# Editing an antibody against a DUF2769 protein

The target is a DUF2769 domain-containing protein from Methanobacterium, possibly one domain of it: MDKFEEALENVNSMAADERDKAIQNYKDSCICHTCASYTECSKDANEKLFCVTGKSNNCITELKGCECPACPLARSLDVGIVHNAYCLNGSEMEQR

The starting binder is an antibody Fv: VH: QVQLVQSGAEVKKPGASVKVSCKASGYTFTDYMMNWMRQAPGQGLEWMGWIYSGSGTTTYADKFQGRVTFTLDTSISTAYMELSRLRSDDTAVYYCARGDHRLGLALDYWGQGTLVTVSS VL: DVVMTQSPLSLPVTLGQPASISCRSSQSLVPSQGKTFLHWYLQKPGQSPQLLIYLASNRFSGVPDRFSGSGSGTDFTLKISRVEAEDVGVYYCMQTFGWPPTFGQGTKLEIK

In silico complex, binder last:
Amino acid sequence: MDKFEEALENVNSMAADERDKAIQNYKDSCICHTCASYTECSKDANEKLFCVTGKSNNCITELKGCECPACPLARSLDVGIVHNAYCLNGSEMEQR
Amino acid sequence: QVQLVQSGAEVKKPGASVKVSCKASGYTFTDYMMNWMRQAPGQGLEWMGWIYSGSGTTTYADKFQGRVTFTLDTSISTAYMELSRLRSDDTAVYYCARGDHRLGLALDYWGQGTLVTVSS
Amino acid sequence: DVVMTQSPLSLPVTLGQPASISCRSSQSLVPSQGKTFLHWYLQKPGQSPQLLIYLASNRFSGVPDRFSGSGSGTDFTLKISRVEAEDVGVYYCMQTFGWPPTFGQGTKLEIK
Repeated sequence: MDKFEEALENVNSMAADERDKAIQNYKDSCICHTCASYTECSKDANEKLFCVTGKSNNCITELKGCECPACPLARSLDVGIVHNAYCLNGSEMEQR
Repeated sequence: QVQLVQSGAEVKKPGASVKVSCKASGYTFTDYMMNWMRQAPGQGLEWMGWIYSGSGTTTYADKFQGRVTFTLDTSISTAYMELSRLRSDDTAVYYCARGDHRLGLALDYWGQGTLVTVSS
Repeated sequence: DVVMTQSPLSLPVTLGQPASISCRSSQSLVPSQGKTFLHWYLQKPGQSPQLLIYLASNRFSGVPDRFSGSGSGTDFTLKISRVEAEDVGVYYCMQTFGWPPTFGQGTKLEIK
């Protein structure tokens, strides 16, 4: 398993309450809100961490730029290069 | 003004460990990647790994995997690098440097370096 | 690993003359957005490295306009239009596209 898969497995093995908190902690460290593709709709819905959670739920429908290749969180998990634009294309796991 | 201030020089014996600190100021510490490099005397730069200060997630270069640990104390905006099982070829100047996502993770500000000497 | 190869490794230059340093990557550095994750640093004698050029061609804040970067794909060049005494040191290219990030071997610029 690679670093991203290990992180995902760790989160998915948690009880639901702990898992939701872990996901929110990752969202708090996420830079998706600085991307030109990010919308007010996404902000209001607290959509972030698309590399894990997958496509935006109809809040992001157009790619106006992508920060994934330079995203500190994605790159510290060894993702964001081969697959990117997660908000439109799906999560890292969905794109593999 | 961005500054990275590292701890002072260290002299260690083979088999020991060293922990170098890197105190950041002048920016939001948790928004950036922190990188660690080393430079043996007369040699080039070698990337050791990075830690994202926002999440604490780490990546270590394969050469250092199992011997190096990066940690943070975000309350004092400080990153740490600990290298264990030191040997003489670990003698080098160790640098921290901020990775800036706006610049494609270029290393825009560097610490002053910490000389670690490993001698029997 | 992406291998970064610099040329020349030693560059003696007459003051006021141009200088050119080459960096070649073993893999293309252009991600899906067309940005090139190639950066240049200068390490002056006795100092820490300092950023000169990021994303192949952008000068970092405070870097004199006599420094310029160019190139794409696998071939990159740092140019100094007129070398000054303060430009002495070792120049490194670095890529942050592949895993792991890697440096070139360095080019030592000296005044003749």

The site combines helical residues, including Ser29, Pro72, Leu73, Arg75, Ser76 and Leu77, with loop residues such as Glu67, Pro69, Ala70 and Ile81. Binder residues are marked VH or VL, and unmarked residues are the target's. Numbering is sequential along each chain. All structures and outcomes here are computed, with nothing measured in a lab.

## VH T57I and VL Q33V

What's the likely effect of these edits?

Prediction: Likely a gain in binding. VH Ile57 trades a hydrogen bond to Ser76 for packing and still touches Leu77, while VL Val33 keeps Cys66 and adds Pro69. Nonpolar contact may help at either spot. Both edits enter the parent sequence, the best design so far.

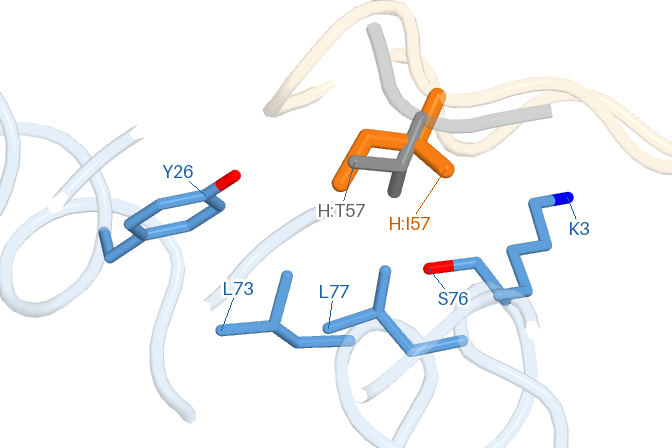
VH T57I near Ser76 and Leu77, with the old side chain gray, the new orange and target residues blue. Dashes in these pictures mark polar contacts in a single prediction; the discussion ignores those that don't recur across predictions.

## VH G54A and VL K35R

Should this mutant bind worse than the parent sequence?

Prediction: No, about the same, so neither edit stays. VH Ala54 rests against Ser29, and VL Arg35 preserves lysine's salt bridge to Glu67.

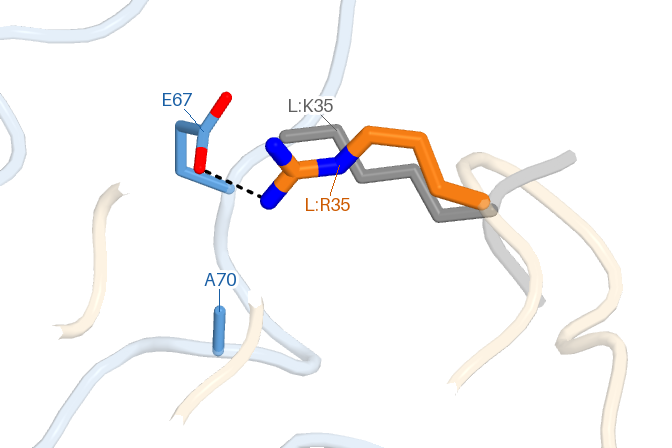
VL K35R with Glu67 and Ala70.

## VH T59E and VL V33P

Is this mutant's binding stronger or weaker?

Prediction: Much weaker, and both edits are dropped. VH Glu59 loses threonine's hydrogen bonds to Lys3 and the Ser76 backbone, while VL Pro33 lets go of Cys66 and Pro69. Either loss could matter.

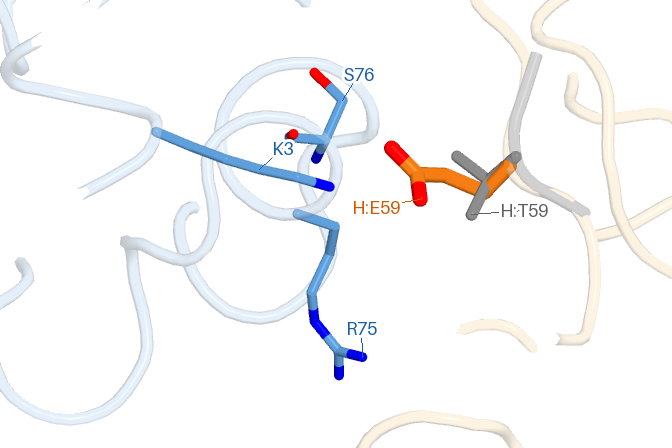
VH T59E near Lys3 and Ser76, with the old binder overlaid on the new pose.

## VH H101L and VL F37N

Should I expect these edits to leave binding intact, or change it?

Prediction: Change it, much for the worse. The parent sequence keeps VH His101 against Ile31, Ala70 and Pro72, and VL Phe37 against Pro69 and Ala70. Losing these rings may remove important packing, but the mutant cannot be placed reliably.

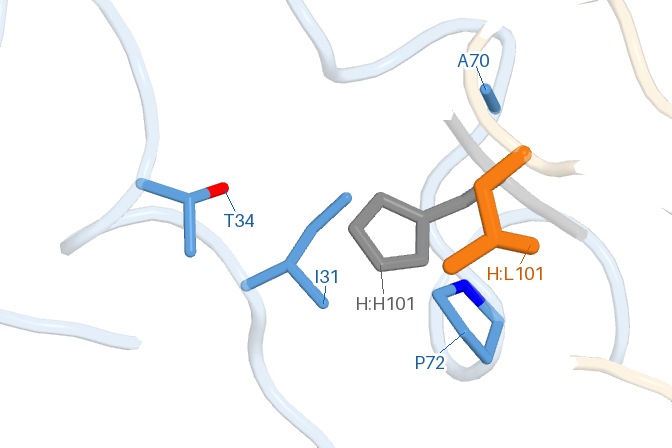
VH H101L with Ile31, Ala70 and Pro72.

## VL F97D

What is this edit likely to do?

Prediction: Likely a large loss in binding, so it is discarded. VL Phe97 lies against Ile81 and hydrogen-bonds to Arg75 through its backbone. The mutant's pose is uncertain, but charged aspartate is plausibly a poor partner for nonpolar Ile81.

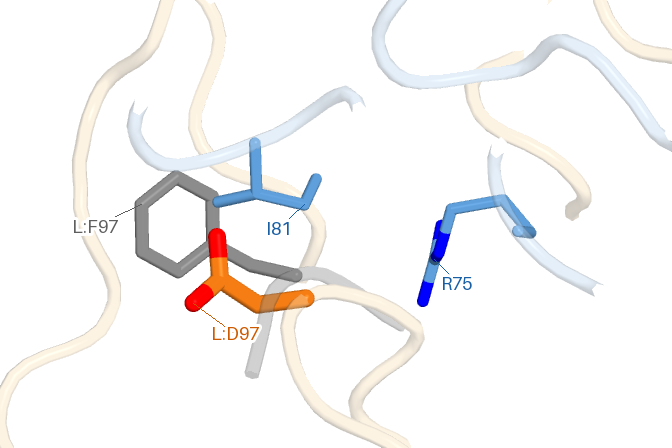
VL F97D with Arg75 and Ile81.

## VL F37Y

Would this mutant bind less well than the parent sequence?

Prediction: No, about equally, and phenylalanine stays. Either ring covers Pro69 and Ala70, so the hydroxyl appears to add little.

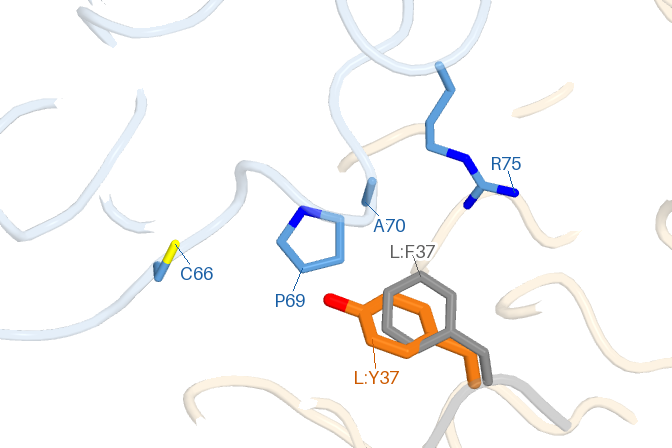
VL F37Y beside Pro69 and Ala70.

## VL P31V and VL F97Y

Which word fits this mutant's binding, stronger or weaker?

Prediction: Stronger, and both edits carry forward. VL Val31 keeps proline's contact with Pro69 and also reaches Ile81. VL Tyr97 retains the Arg75 and Ile81 contacts. Fuller nonpolar coverage of Ile81 may explain the gain, though neither edit is tested alone.

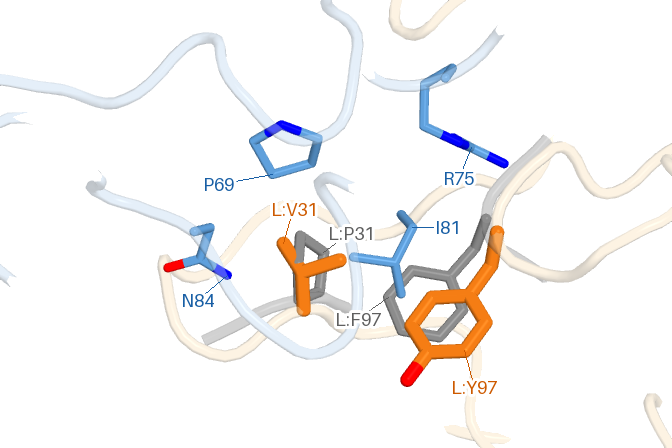
VL P31V and F97Y with Pro69, Arg75 and Ile81.

## VH G54K and VH I57W

Do these edits preserve binding, or change it?

Prediction: Change it, for the worse, so neither is kept. VH Lys54 meets Ser29, and VH Trp57 adds Tyr26 and Leu73 to isoleucine's partners, Ser76 and Leu77. These extra contacts do not explain the decline.

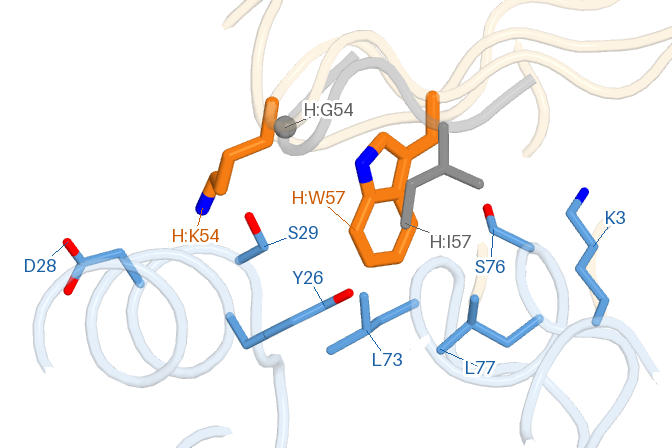
VH G54K and I57W with Tyr26, Ser29, Leu73 and Leu77.

## VH G54Y and VL F37Y

What's the likely result of this pair?

Prediction: Likely a large loss in binding, and both are dropped. VH Tyr54 presses on Asp28 and Ser29, where glycine only grazes Ser29. VL Tyr37 keeps its contacts and is neutral alone in an earlier parent sequence, which suggests trouble from VH Tyr54 or the combination.

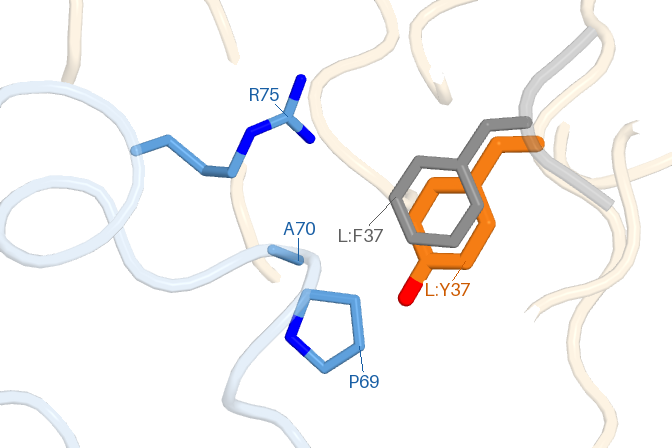
VL F37Y with Pro69, Ala70 and Arg75.

## VL S32G and VL F37V

Should binding fall below that of the parent sequence?

Prediction: Yes, far below, so neither edit stays. VL Gly32 lacks serine's hydrogen bond to Asn84, and VL Val37 seems too short to reach Pro69 and Ala70. Neighbouring contacts with Cys66 and Ile81 also disappear.

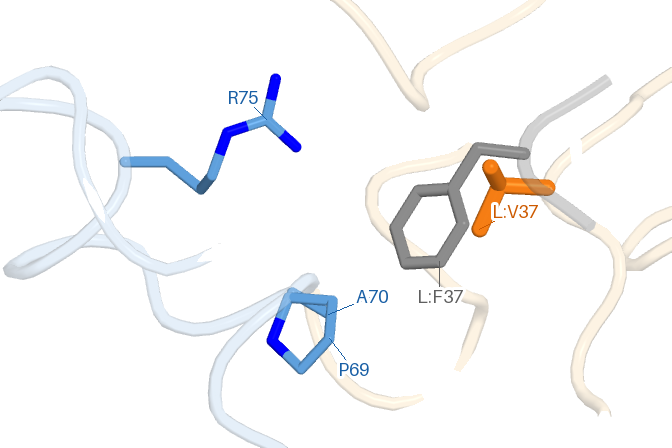
VL F37V with Pro69 and Ala70.

## VH G54M and VL K35R

Does binding come out stronger or weaker?

Prediction: Neither; about equal, and the parent sequence stands. VH Met54 leans on Ser29, while VL Arg35 keeps the Glu67 salt bridge and adds a hydrogen bond to the Cys66 backbone, without evident benefit.

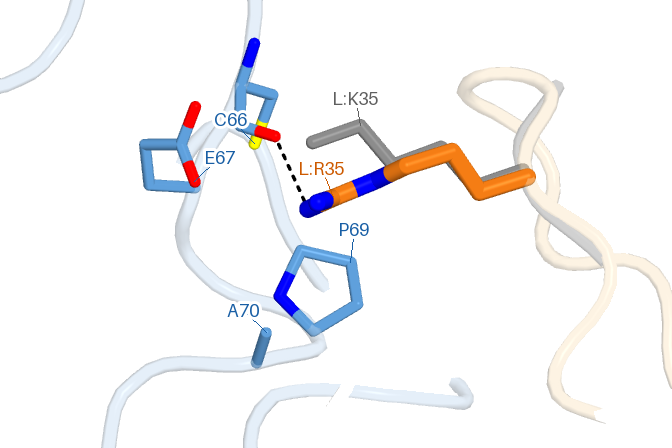
VL K35R with Cys66 and Glu67.

## VH Y52I and VL W99R

Should I expect binding to hold steady, or change?

Prediction: Change, much for the worse, and both edits are discarded. VH Ile52 still touches Pro72 and Leu73 but loses tyrosine's packing and hydrogen bond at Ser29. VL Arg99 gains a salt bridge to Asp78 yet sits near positively charged Lys3. Lost anchoring, repulsion or both may be responsible.

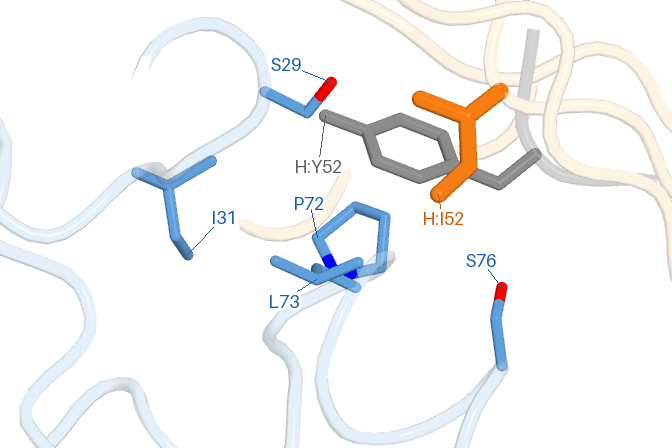
VH Y52I with Ser29, Pro72 and Leu73.

## VH D31N and VH L103T

What effect are these edits likely to have?

Prediction: Likely no real change, so neither is adopted. Before and after, VH position 31 only brushes Pro72 and VH position 103 makes no lasting contact, which probably explains the tolerance.

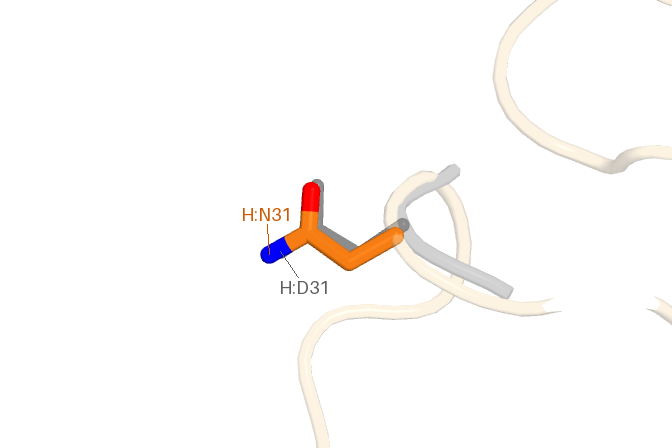
VH D31N, with no target residue close enough to draw.

## VL W99T

Should this mutant bind worse than the parent sequence?

Prediction: No, it should bind better, and the edit is kept. Tryptophan hardly reaches Asp78, whereas VL Thr99 hydrogen-bonds to Arg75, as the VL Gly98 backbone now does too. The smaller, polar side chain may let the loop settle around Arg75.

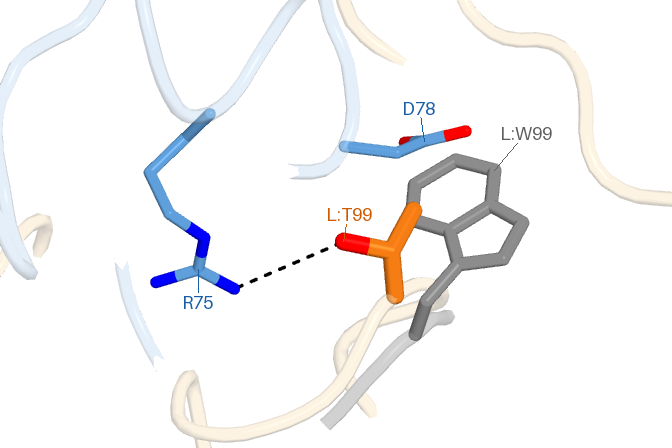
VL W99T with Arg75 and Asp78.

## VH L105W

Does this edit make binding stronger or weaker?

Prediction: Much weaker, so leucine stays. VH Trp105 keeps Ala70 and Arg75, adds Cys71 and Pro72, and hydrogen-bonds to the Pro69 backbone. However, VL Phe37 loses Ala70, and the large ring may crowd the interface.

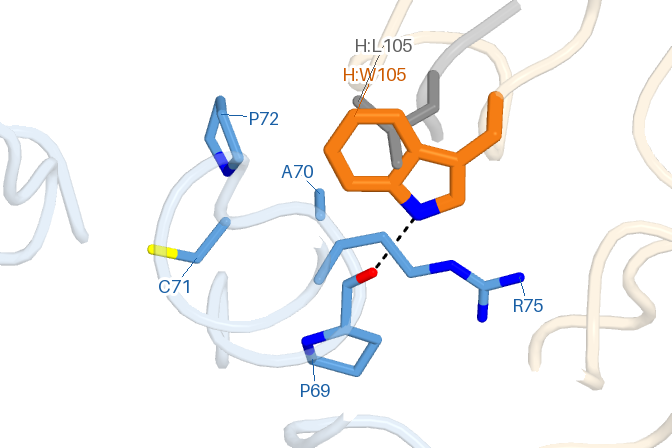
VH L105W among Pro69, Ala70, Cys71, Pro72 and Arg75.

## VH G54R and VH G104S

Will these edits leave binding intact, or alter it?

Prediction: Leave it intact, and the parent sequence stands. VH Arg54 rests on Ser29, and VH Ser104, like glycine, only skims Ala70. VL Phe37 loses Ala70 here too, so that loss alone seems tolerable.

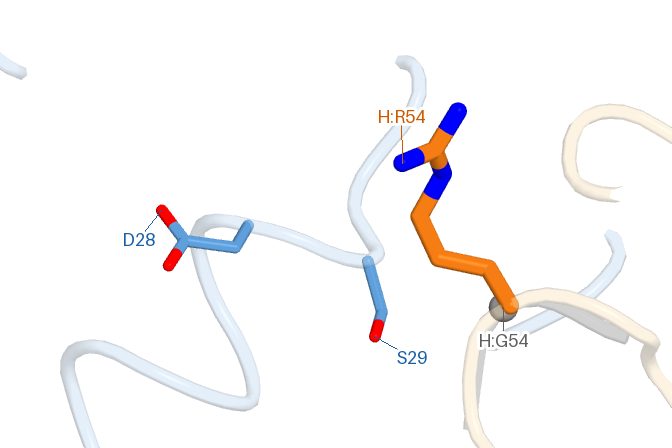
VH G54R with Asp28 and Ser29.

## VH Y52D and VH L105H

What's the likely effect of this pair?

Prediction: Likely a large loss in binding, and neither is kept. VH Asp52 holds Pro72 but loses Ser29 and Leu73. VH His105 gives up Arg75 while gaining Pro72 and a hydrogen bond to the Ala70 backbone. Polar replacements may suit these packing sites poorly.

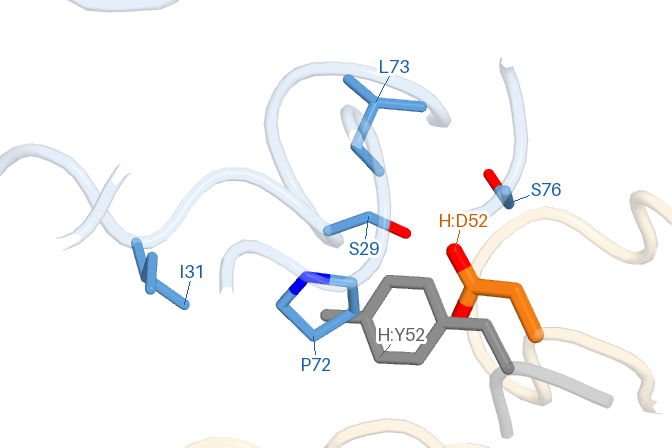
VH Y52D with Ser29, Pro72 and Leu73.

## What does this target want from a binder?

The best design carries VH T57I and VL P31V, Q33V, F97Y and W99T, and is predicted to bind far better than the start: VH: QVQLVQSGAEVKKPGASVKVSCKASGYTFTDYMMNWMRQAPGQGLEWMGWIYSGSGITTYADKFQGRVTFTLDTSISTAYMELSRLRSDDTAVYYCARGDHRLGLALDYWGQGTLVTVSS VL: DVVMTQSPLSLPVTLGQPASISCRSSQSLVVSVGKTFLHWYLQKPGQSPQLLIYLASNRFSGVPDRFSGSGSGTDFTLKISRVEAEDVGVYYCMQTYGTPPTFGQGTKLEIK

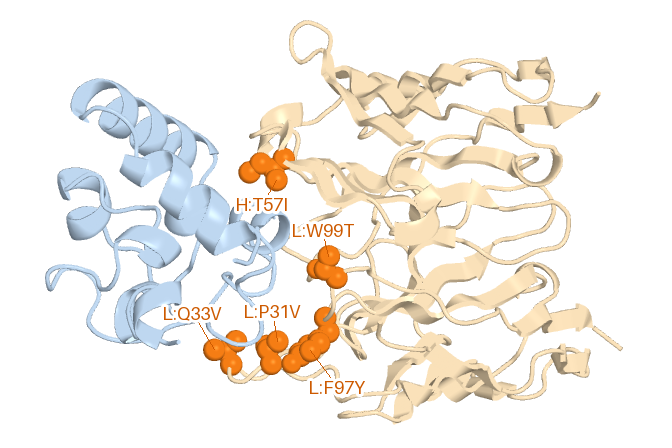
The final complex, with the target pale blue, the binder pale orange and changed side chains as orange spheres.

The predictions favor hydrogen bonds around Arg75, from a small polar side chain at VL 99 and the backbone of VL 96 to 98. They favor rings at VH 52 against Ser29, Pro72 and Leu73, at VL 37 over Pro69, and at VL 97 beside Ile81. Modest nonpolar side chains suit VH 57, VH 105, VL 31 and VL 33. The best design also retains VH His101 packing, hydrogen bonds from VH Thr59 to Lys3 and VL Ser32 to Asn84, and a positive charge at VL 35 facing Glu67. Many of these preferences rest on paired edits, so individual credit is uncertain.

The predictions disfavor aspartate at VL 97, tryptophan at VH 105, and pairs that remove the rings at VH 52 or VL 37. No mutant enlarging VH Gly54 improves predicted binding, and extra contacts alone are a poor reason to add bulk.